# Reading a minibinder interface on a cupin domain

The target is a cupin type-2 domain-containing protein from Actinomycetes: MIGMRIAGGLLAVATLTAATACSTSDQTTHAKGTTAATASPAAMASSRPTETLKPLLQQALPNVKGKTFTSAIVDFPPNASALPHRHGKAFVYAYVLEGTVRSKLDDKPVTTYHQGENWVEQPGAHHVLTENVSSTKPAKLLVVFVSNTGDKLKVDDPKS

The starting design is a 63-residue minibinder: QNPDEYEFDLNEDGFEELSKAAMGALGGKKRLTFRVGDIRLTFEKVEDENGEPRVVLRVRKLQ

Folding the sequences together gives this model.
Amino acid sequence: MIGMRIAGGLLAVATLTAATACSTSDQTTHAKGTTAATASPAAMASSRPTETLKPLLQQALPNVKGKTFTSAIVDFPPNASALPHRHGKAFVYAYVLEGTVRSKLDDKPVTTYHQGENWVEQPGAHHVLTENVSSTKPAKLLVVFVSNTGDKLKVDDPKS
Amino acid sequence: QNPDEYEFDLNEDGFEELSKAAMGALGGKKRLTFRVGDIRLTFEKVEDENGEPRVVLRVRKLQ
């Protein structure tokens, strides 16, 4: 009578290889909603999340012909940085709802804005730097655009 | 005169999220005003007929 009680060793080896699942923490949460696979630039960009924009209201101004009001929330997760961009002929107002951001417009110095502070971007301005200063806390902006009706509101700089 | 001023009721459908964001931006303030070229925008905290807080957005064209 041979006792066949030895069967446990093979399962333990398979469970040790499951440790490879710990390295799948790459985030791919680029919420562009298009098939633009070129949204992921160099390896440096893969280490910093980008901001996300949530539209709130877009409406032609009834008392100002040819102009459209657009508002949005812009979320900057911890360590997030926006690509350099322009808003075309739009006038932009930004107000810090939460957290702290750094911003650089054109050749002006980098400026830090805390909750309750604001800035404006004149038509044609180049928003060179926009980033959350915190690696642990989110930042959030209320952004208002006033643009010519039908104009694009944001155009990222071309890739270098 | 006052054809140059328009008021949005942010309690209507599709405006609730802007109303919440504006309420947060107001915090303890009664109004937040900013100028965009020849346009003045004002978010103002008001009370409805039941005493509940809400935000109106006023758009004034400046000459």
């Amino acid at each position: 009578m041979i006792g066949m009680r030895i069967a446990g060793g093979l399962l333990a080896v398979a469970t040790l290889t499951a440790a490879t699942a710990c390295s799948t923490s790459d985030q791919t949460t680029h919420a562009k909603g298009t098939t633009a696979a070129t949204a992921s630039p160099a390896a440096m960009a893969s280490s910093r999340p980008t901001e996300t924009l949530k539209p709130l209201l877009q409406q032609a101004l009834p008392n100002v012909k040819g102009k459209t009001f657009t508002s949005a929330i812009v979320d900057f997760p911890p360590n997030a940085s926006a690509l350099p961009h322009r808003h075309g002929k739009a006038f932009v107002y930004a107000y810090v709802l939460e957290g702290t951001v750094r911003s650089k417009l054109d050749d002006k110095p980098v400026t830090t804005y805390h909750q309750g502070e604001n800035w404006v971007e004149q038509p044609g301005a180049h928003h060179v730097l926009t980033e959350n200063v915190s690696s642990t806390k989110p930042a959030k902006l209320l952004v208002v655009f006033v643009s010519n009706t039908g104009d694009k509101l944001k155009v990222d700089d071309p890739k270098s | 005169q006052n054809p140059d001023e328009y008021e949005f009721d942010l309690n209507e459908d599709g405006f609730e999220e802007l109303s919440k964001a504006a309420m947060g931006a107001l915090g303890g303030k009664k109004r937040l005003t900013f100028r965009v070229g020849d346009i003045r925008l004002t978010f103002e905290k008001v009370e409805d007929e039941n005493g509940e807080p809400r935000v109106v957005l006023r758009v004034r064209k400046l000459q």

The site lies mostly on the target's strands, which offer aliphatic side chains such as Leu57, Val144 and Val146, and the rings of Phe69, Phe91, Tyr93 and Tyr95. A target loop from Leu61 to Val64 adds a polar partner, Asn63. The binder meets this surface with a helix and four strands.

Every structure and outcome here is a computational prediction, with no experiment behind it. Each step edits the template, meaning the best design so far, and is judged against it. From here on, residues belong to the binder unless marked as the target's.

## Step 1: Val36Ile and Val59Leu

Are Val36Ile and Val59Leu together favourable or unfavourable for binding?

Prediction: Unfavourable, so the template stays. Val36, on the second strand, rests against target Phe91 and Val146. Val59, on the fourth, touches target Leu61 and makes a backbone hydrogen bond to target Asn63. The variant cannot be placed reliably, so its contacts are unknown. Each edit adds a carbon, and crowding at either position is a possible cause.

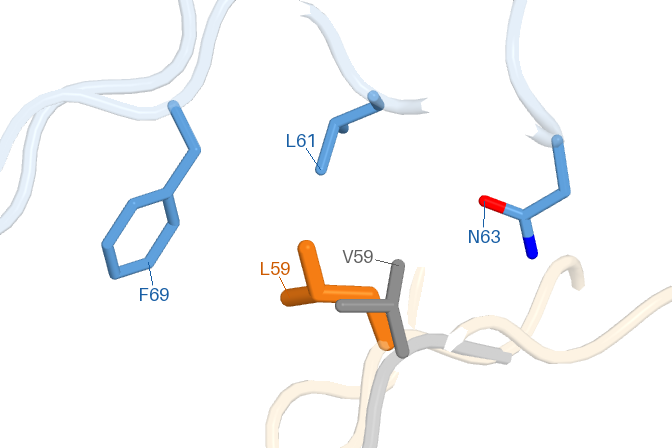
Val59Leu is overlaid on the template's pose, with the old side chain gray, the new one orange, and target Leu61, Asn63 and Phe69 blue. Here and below, any dashes link polar atoms that lie close in one sampled model; only those that persist from model to model count as bonds in the text.

## Step 2: Phe8Ile and Ala22Met

If I may ask, do Phe8Ile and Ala22Met loosen the binder's hold on the target?

Prediction: No, the modelled hold becomes firmer, and both edits enter the template. On the first strand, Phe8 lies against target Gln59 and Leu61, whereas Ile8 only grazes target Leu57 and Gln59. On the helix, Ala22 has no steady partner, but Met22 reaches target Leu142.

Elsewhere, Tyr6 gains a hydrogen bond to target Gln59, Leu18 meets target Phe69, and Phe34 leaves target Val144. The backbone hydrogen bond to target Tyr95 shifts from Ala25 to Gly24. Flexible, nonpolar methionine plausibly fills a gap, though neither edit can claim the gain alone.

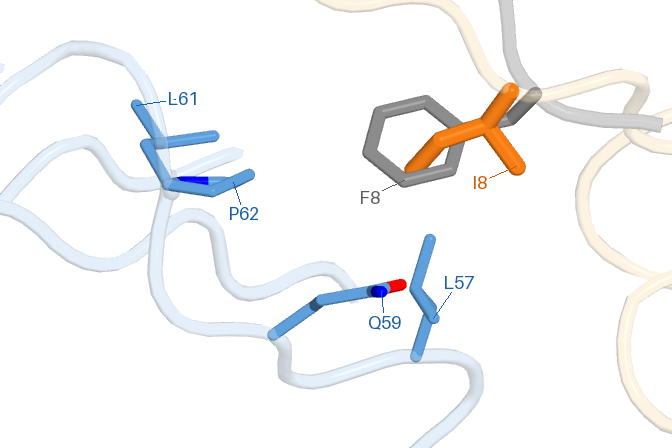
Phe8Ile is shown with target Leu57, Gln59, Leu61 and Pro62.

## Step 3: Ala25Leu and Leu41Trp

Ala25Leu with Leu41Trp: keep or toss, as far as binding goes?

Prediction: Toss; computed binding worsens sharply. Ala25 on the helix sits against target Tyr95, and Leu41 on the third strand against target Phe69. No dependable arrangement emerges for the variant. Both edits add bulk where the binder already meets a ring, which may push the surfaces apart.

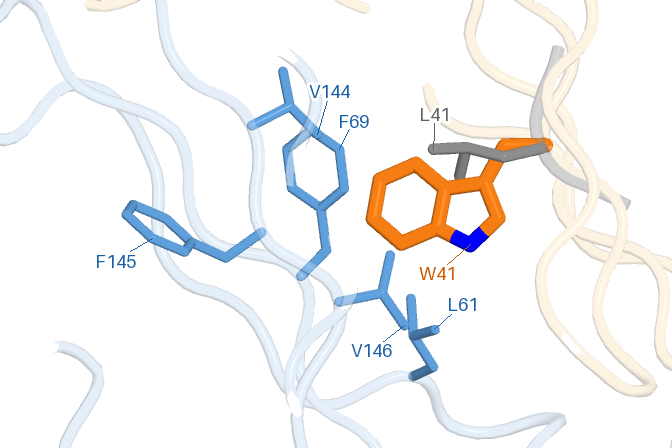
Leu41Trp is overlaid on the template's pose near target Leu61, Phe69, Val144, Phe145 and Val146.

## Step 4: Ala21Ser and Ile39Val

Does binding survive Ala21Ser and Ile39Val intact?

Prediction: No, it is expected to weaken greatly, and both are dropped. In the template, helix residue Ala21 nestles against target Leu97 and Leu142, while Ile39 on the third strand touches target Val64 and Lys67. The variant's placement is uncertain. Burying a hydroxyl among leucines could be costly, as could shortening Ile39, and this pairing cannot separate the two.

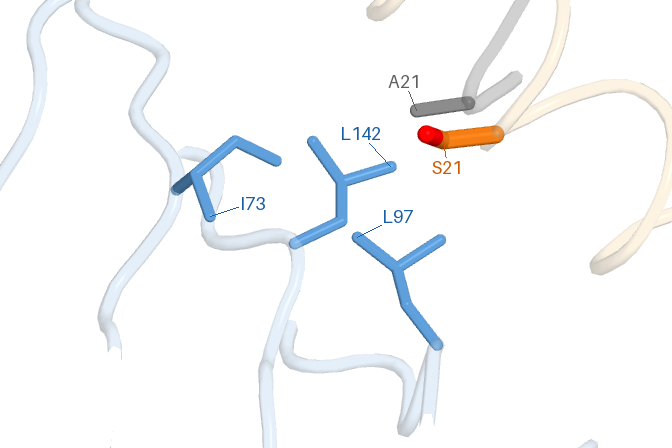
Ala21Ser is shown with target Ile73, Leu97 and Leu142.

## Step 5: Phe34Tyr and Lys61Asn

Would you call Phe34Tyr with Lys61Asn favourable or unfavourable for binding?

Prediction: Unfavourable, so neither is kept. On the second strand, Tyr34 retains phenylalanine's contacts with target Phe91 and Tyr93 and adds target Val120. On the fourth, Lys61 only brushes the target's Asn63 and Val64, whereas Asn61 hydrogen-bonds to the backbone of the former and leans on the latter.

However, Gly24 loses its bond to target Tyr95, Leu32 leaves target Tyr93, and Val36 leaves target Val146. The local gains seem to come at the expense of the wider fit.

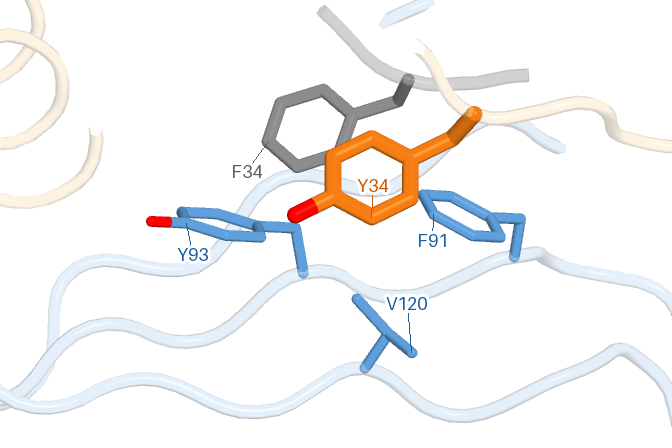
Phe34Tyr is shown with target Phe91, Tyr93 and Val120.

## Step 6: Val59Thr

Does Val59Thr, do you think, reduce how well the binder holds on?

Prediction: No, the computed hold is firmer, and Thr59 joins the template. It preserves valine's contact with target Leu61 and the backbone bond to target Asn63, then adds another hydrogen bond to that asparagine. Ile8 also settles against target Gln59, while Leu18 leaves target Phe69. Threonine has nearly valine's shape, with a hydroxyl replacing a methyl, so it probably satisfies a polar neighbour without needing more room.

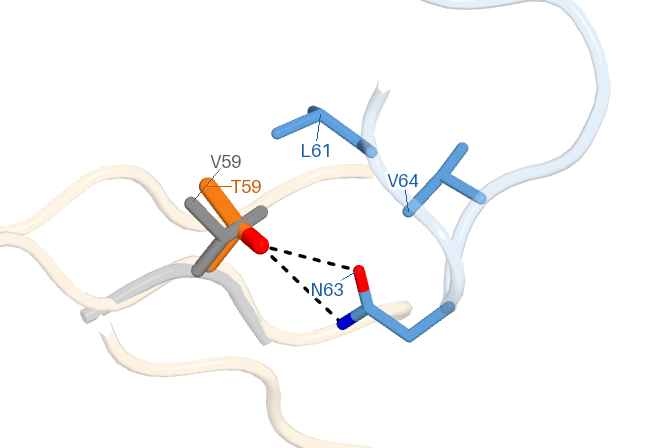
Val59Thr is shown with target Leu61, Asn63 and Val64.

## Step 7: Phe34Lys

For binding, should we keep or toss Phe34Lys?

Prediction: Toss; modelled binding is far worse. Phe34 now lies against target Phe91, Tyr93 and Val120, and the lysine variant has no trustworthy bound structure. The likely penalty is twofold: a broad ring disappears, and a charge that prefers water arrives at a largely nonpolar patch.

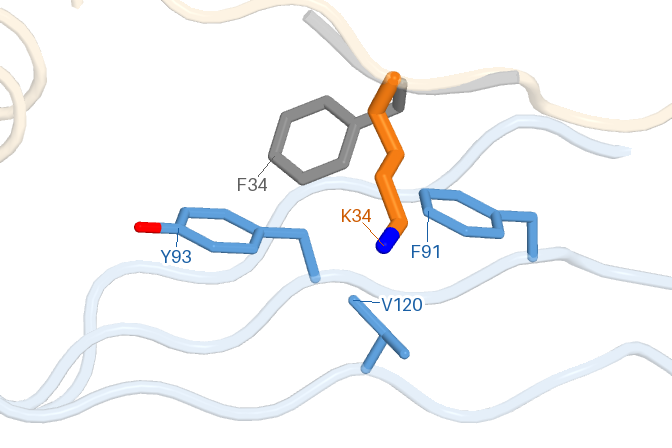
Phe34Lys is overlaid on the template's pose near target Phe91, Tyr93 and Val120.

## Step 8: Phe15Gly

Does binding come through Phe15Gly intact?

Prediction: Yes, it looks essentially intact in the model, but without a gain the template stays. Phe15 reaches from a loop to target Leu57, which glycine scarcely touches. Tyr6 loses its contacts with target Gln59 and Leu61, while Leu18 regains target Phe69. Either these shifts offset each other or the ring contributes little.

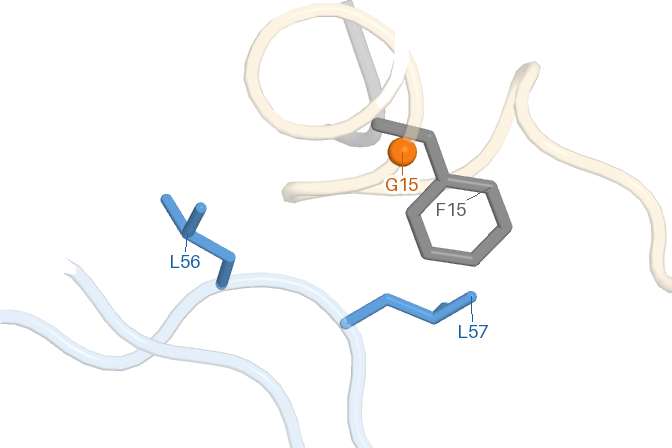
Phe15Gly is shown with target Leu56 and Leu57.

## Step 9: Phe15Lys and Gly24Gln

Is the pairing of Phe15Lys and Gly24Gln favourable or unfavourable for binding?

Prediction: Favourable, and both are carried forward. Lys15 maintains the contact with target Leu57, presumably through its hydrocarbon stem. On the helix, Gln24 keeps glycine's backbone bond to target Tyr95, lies against target Tyr95 and Leu97, and hydrogen-bonds to that leucine's backbone. Tyr6 gives up its packing against target Gln59. The new glutamine contacts are a tempting explanation, but the edits arrive together and the credit remains unassigned.

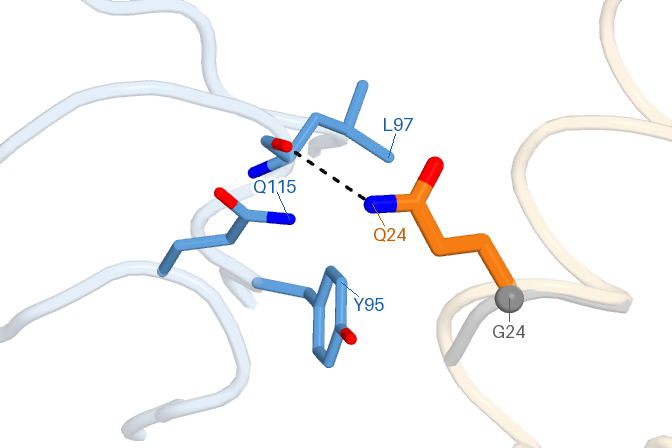
Gly24Gln is shown with target Tyr95, Leu97 and Gln115.

## Step 10: Lys45Thr

May I ask whether Lys45Thr weakens the binder's hold?

Prediction: No, the expected hold is about the same, and the template keeps Lys45. Neither residue makes lasting contact with the target from this third-strand position, which probably explains why removing the charge matters so little.

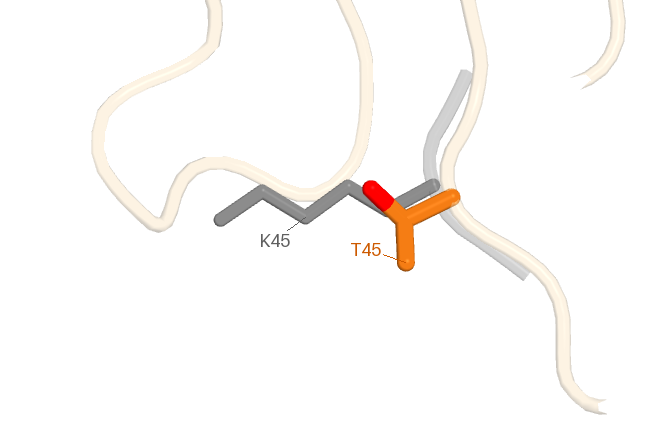
Lys45Thr is shown with no target residue close enough to draw.

## Step 11: Gln24Leu

Gln24Leu: keep or toss, binding-wise?

Prediction: Either; computed binding hardly moves, so Gln24 stays. Leucine retains the backbone bond to target Tyr95 but loses glutamine's packing against target Tyr95 and Leu97, along with the bond to the target Leu97 backbone. Those extra contacts therefore appear dispensable. An exposed hydrogen bond often earns little, because water can supply one too.

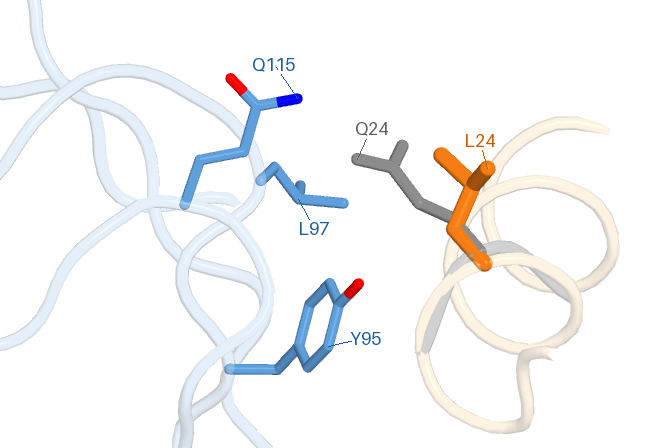
Gln24Leu is shown with target Tyr95, Leu97 and Gln115.

## Step 12: Glu5Gln and Gln24Leu

Does binding survive when Glu5Gln accompanies Gln24Leu?

Prediction: Yes, at much the same modelled strength, and the template is unchanged. Position 5, on the first strand, only skims target Asn63 whether charged or neutral. Leu24 again keeps just the backbone bond to target Tyr95. Comparison with the previous step suggests that the charge on Glu5 counts for little.

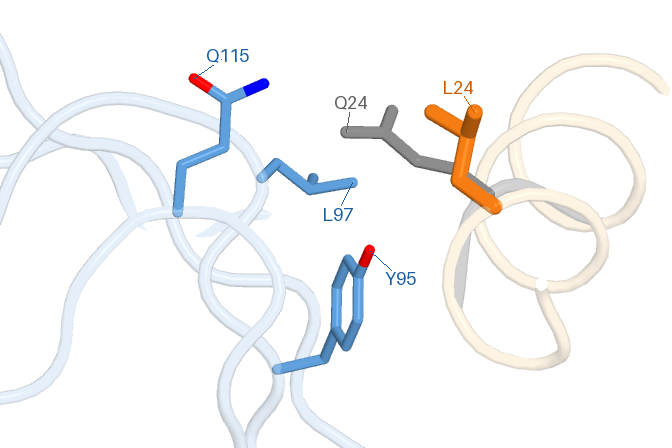
Gln24Leu appears beside target Tyr95, Leu97 and Gln115.

## Step 13: Tyr6Val and Phe34Val

Are Tyr6Val and Phe34Val favourable or unfavourable for binding?

Prediction: Strongly unfavourable, and both are discarded. Tyr6, on the first strand, spans target Leu61, Pro62 and Asn63, but valine misses the leucine. Val34 retains target Tyr93 while losing target Phe91 and Val120. Packing also lapses between Gln24 and target Tyr95, and between Phe43 and target Val144. Valine is hydrophobic but apparently too short to replace a ring at one or both positions.

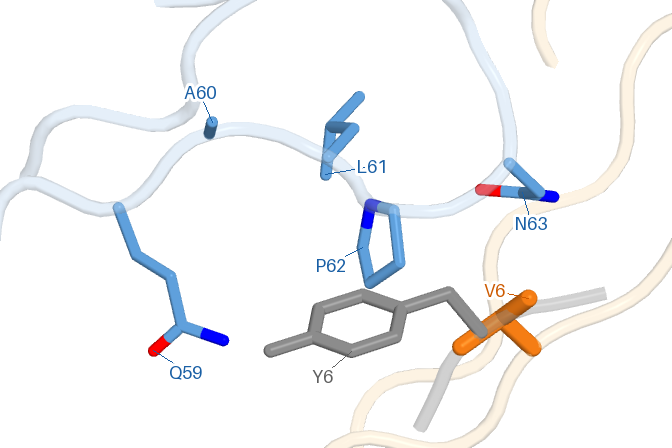
Tyr6Val is shown with target Gln59, Ala60, Leu61, Pro62 and Asn63.

## Step 14: Pro3Leu and Gln24Ile

Would you expect Pro3Leu and Gln24Ile to reduce the binder's hold?

Prediction: No, the computed hold is largely unaffected, and the template stands. Pro3, in a loop, has a glancing contact with target Asn63 that leucine does not sustain. Ile24 keeps the backbone bond to target Tyr95 and the packing against target Tyr95 and Leu97. It lacks glutamine's bond to the target Leu97 backbone, which again seems optional.

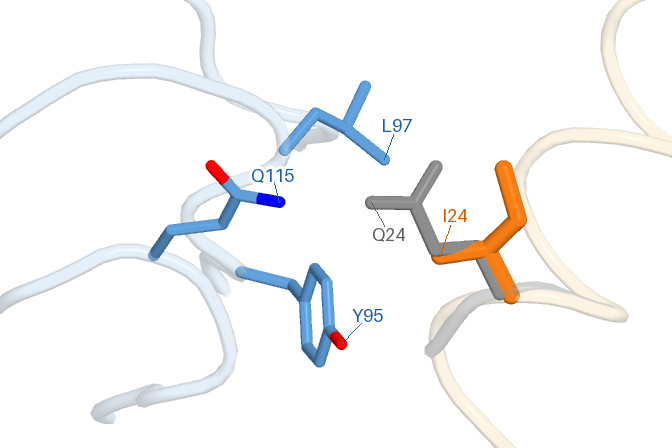
Gln24Ile is shown with target Tyr95, Leu97 and Gln115.

## Step 15: Leu41Lys and Phe43Met

Judging by binding, do we keep or toss Leu41Lys with Phe43Met?

Prediction: Toss; expected binding falls steeply. These third-strand neighbours both meet target Phe69, and Phe43 also reaches target Val144. Where the variant sits is unresolved. Placing a charge in this hydrophobic cluster is a plausible cause, although losing the ring at position 43 may contribute too.

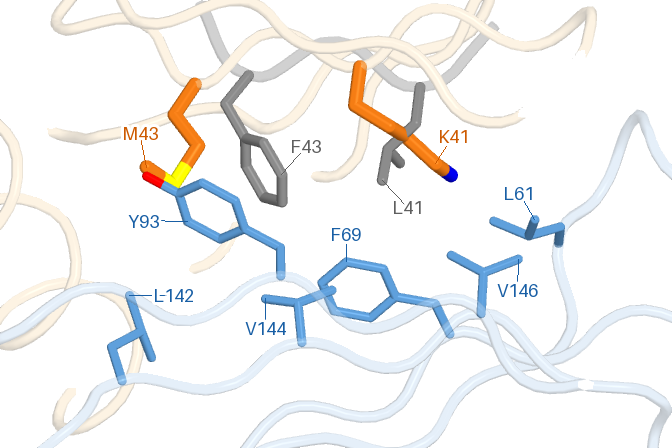
Leu41Lys and Phe43Met are shown with target Leu61, Phe69, Tyr93, Leu142, Val144 and Val146.

## Step 16: Ala25Leu

Does binding remain intact with Ala25Leu alone?

Prediction: No, it weakens severely in the model, so Ala25 stays. Leucine keeps alanine's contact with target Tyr95 and adds target Tyr93. Yet packing is lost between Tyr6 and target Leu61, Gln24 and target Tyr95, and Phe34 and target Val120. The larger side chain may act as a wedge. This edit could by itself account for step 3, leaving the effect of Leu41Trp unknown.

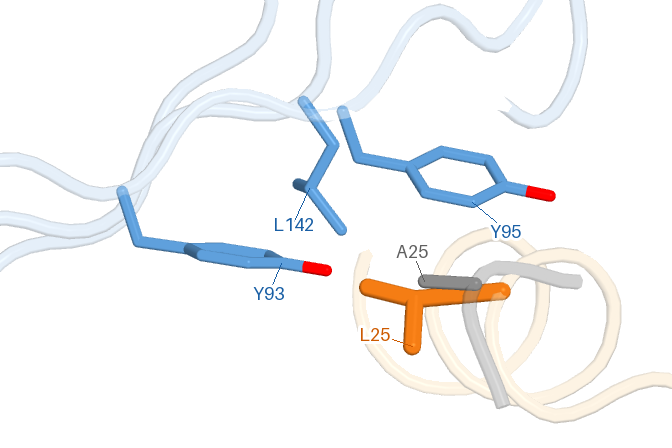
Ala25Leu is shown with target Tyr93, Tyr95 and Leu142.

## Step 17: Gln24Trp

Is Gln24Trp favourable or unfavourable for binding?

Prediction: Neither; it looks neutral, and Gln24 remains. Tryptophan preserves the backbone bond to target Tyr95 and rests against target Leu97, giving up glutamine's other contacts. That backbone bond is common to every residue tried here, which may be why such different side chains are tolerated.

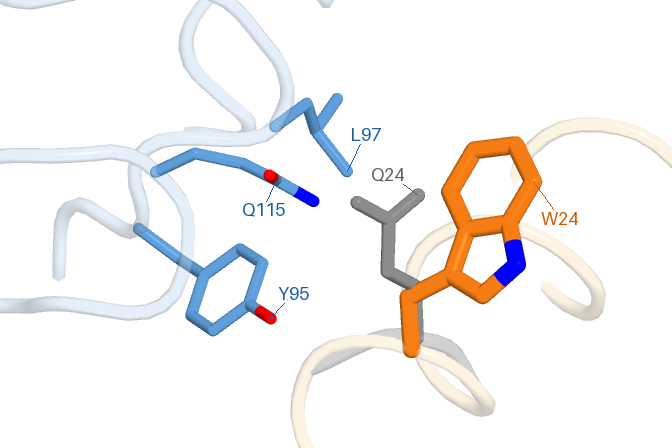
Gln24Trp is shown with target Tyr95, Leu97 and Gln115.

## Step 18: Gly14Met

If you don't mind the question, does Gly14Met reduce the binder's hold?

Prediction: Yes, the modelled hold is reduced, and Gly14 is retained. Both residues make only faint contact with target Leu56 from their loop. Tyr6 loses target Leu61, but that also happens without penalty in step 8, so the contacts do not explain the result. Perhaps the loop needs a backbone shape that glycine adopts more easily.

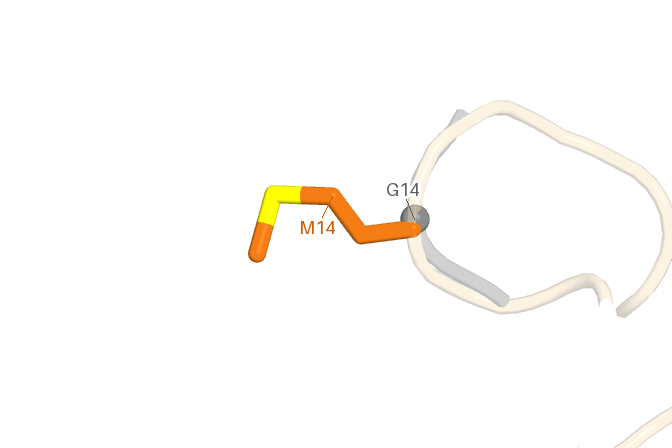
Gly14Met is shown with no target residue near enough to draw.

## Step 19: Phe43Leu

Phe43Leu: keep or toss, where binding is concerned?

Prediction: Toss; computed binding worsens. Phe43 reaches target Phe69 and Val144 from the third strand, whereas leucine finds no steady partner. Leu18 also parts from target Ser71, Phe34 from target Val120, and Leu41 from target Phe69. The ring seems both to bridge the gap and to support the packing around it.

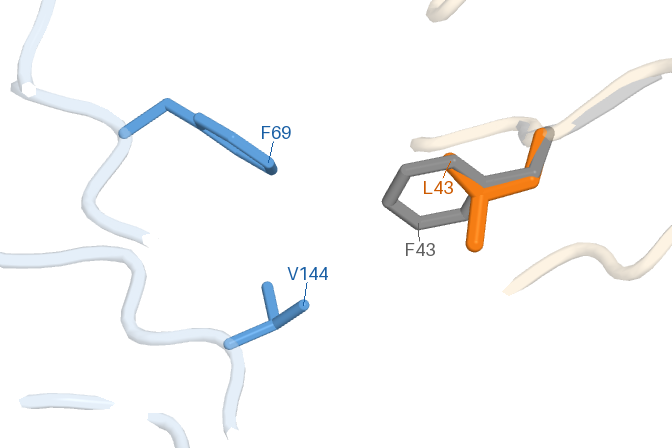
Phe43Leu is shown with target Phe69 and Val144.

## The resulting design

The best design overall is the template formed at step 9: QNPDEYEIDLNEDGKEELSKAMMQALGGKKRLTFRVGDIRLTFEKVEDENGEPRVVLRTRKLQ

It carries Phe8Ile, Phe15Lys, Ala22Met, Gly24Gln and Val59Thr. Its predicted binding is far better than that of the starting design, and its interface is modelled with confidence.

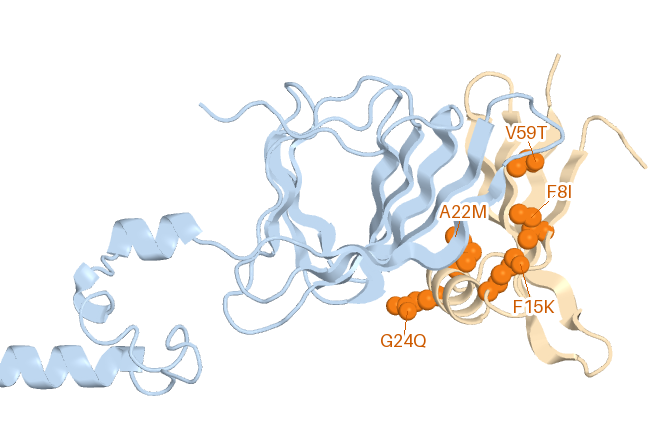
The whole final complex is shown with the target pale blue, the binder pale orange, and side chains that differ from the start as orange spheres.

## What this target wants from a binder

The predictions favour a hydrophobic sheet face with phenylalanine at positions 34 and 43. The first covers target Phe91, Tyr93 and Val120, and the second meets target Phe69 and Val144. Val36, Ile39 and Leu41 extend this face, although their individual needs are less certain because each is edited only in a pair.

Along the helix, the predictions favour a small residue at position 25, against target Tyr95. Paired edits also point to alanine at 21 and methionine at 22, both beside target Leu142. Leu18 adds packing and Glu17 forms a salt bridge with target Lys54, though neither is varied. Position 24 accepts glutamine, leucine, isoleucine or tryptophan, and positions 3, 5, 15 and 45 also appear tolerant.

At the target's loop, the favoured arrangement has Tyr6 lying along the surface and a compact threonine at 59 hydrogen-bonding to target Asn63. The predictions argue against putting charge in the hydrophobic face, shrinking its rings, adding bulk at position 25 or replacing Gly14 with a long side chain. They also caution against any new contact that costs the surrounding fit.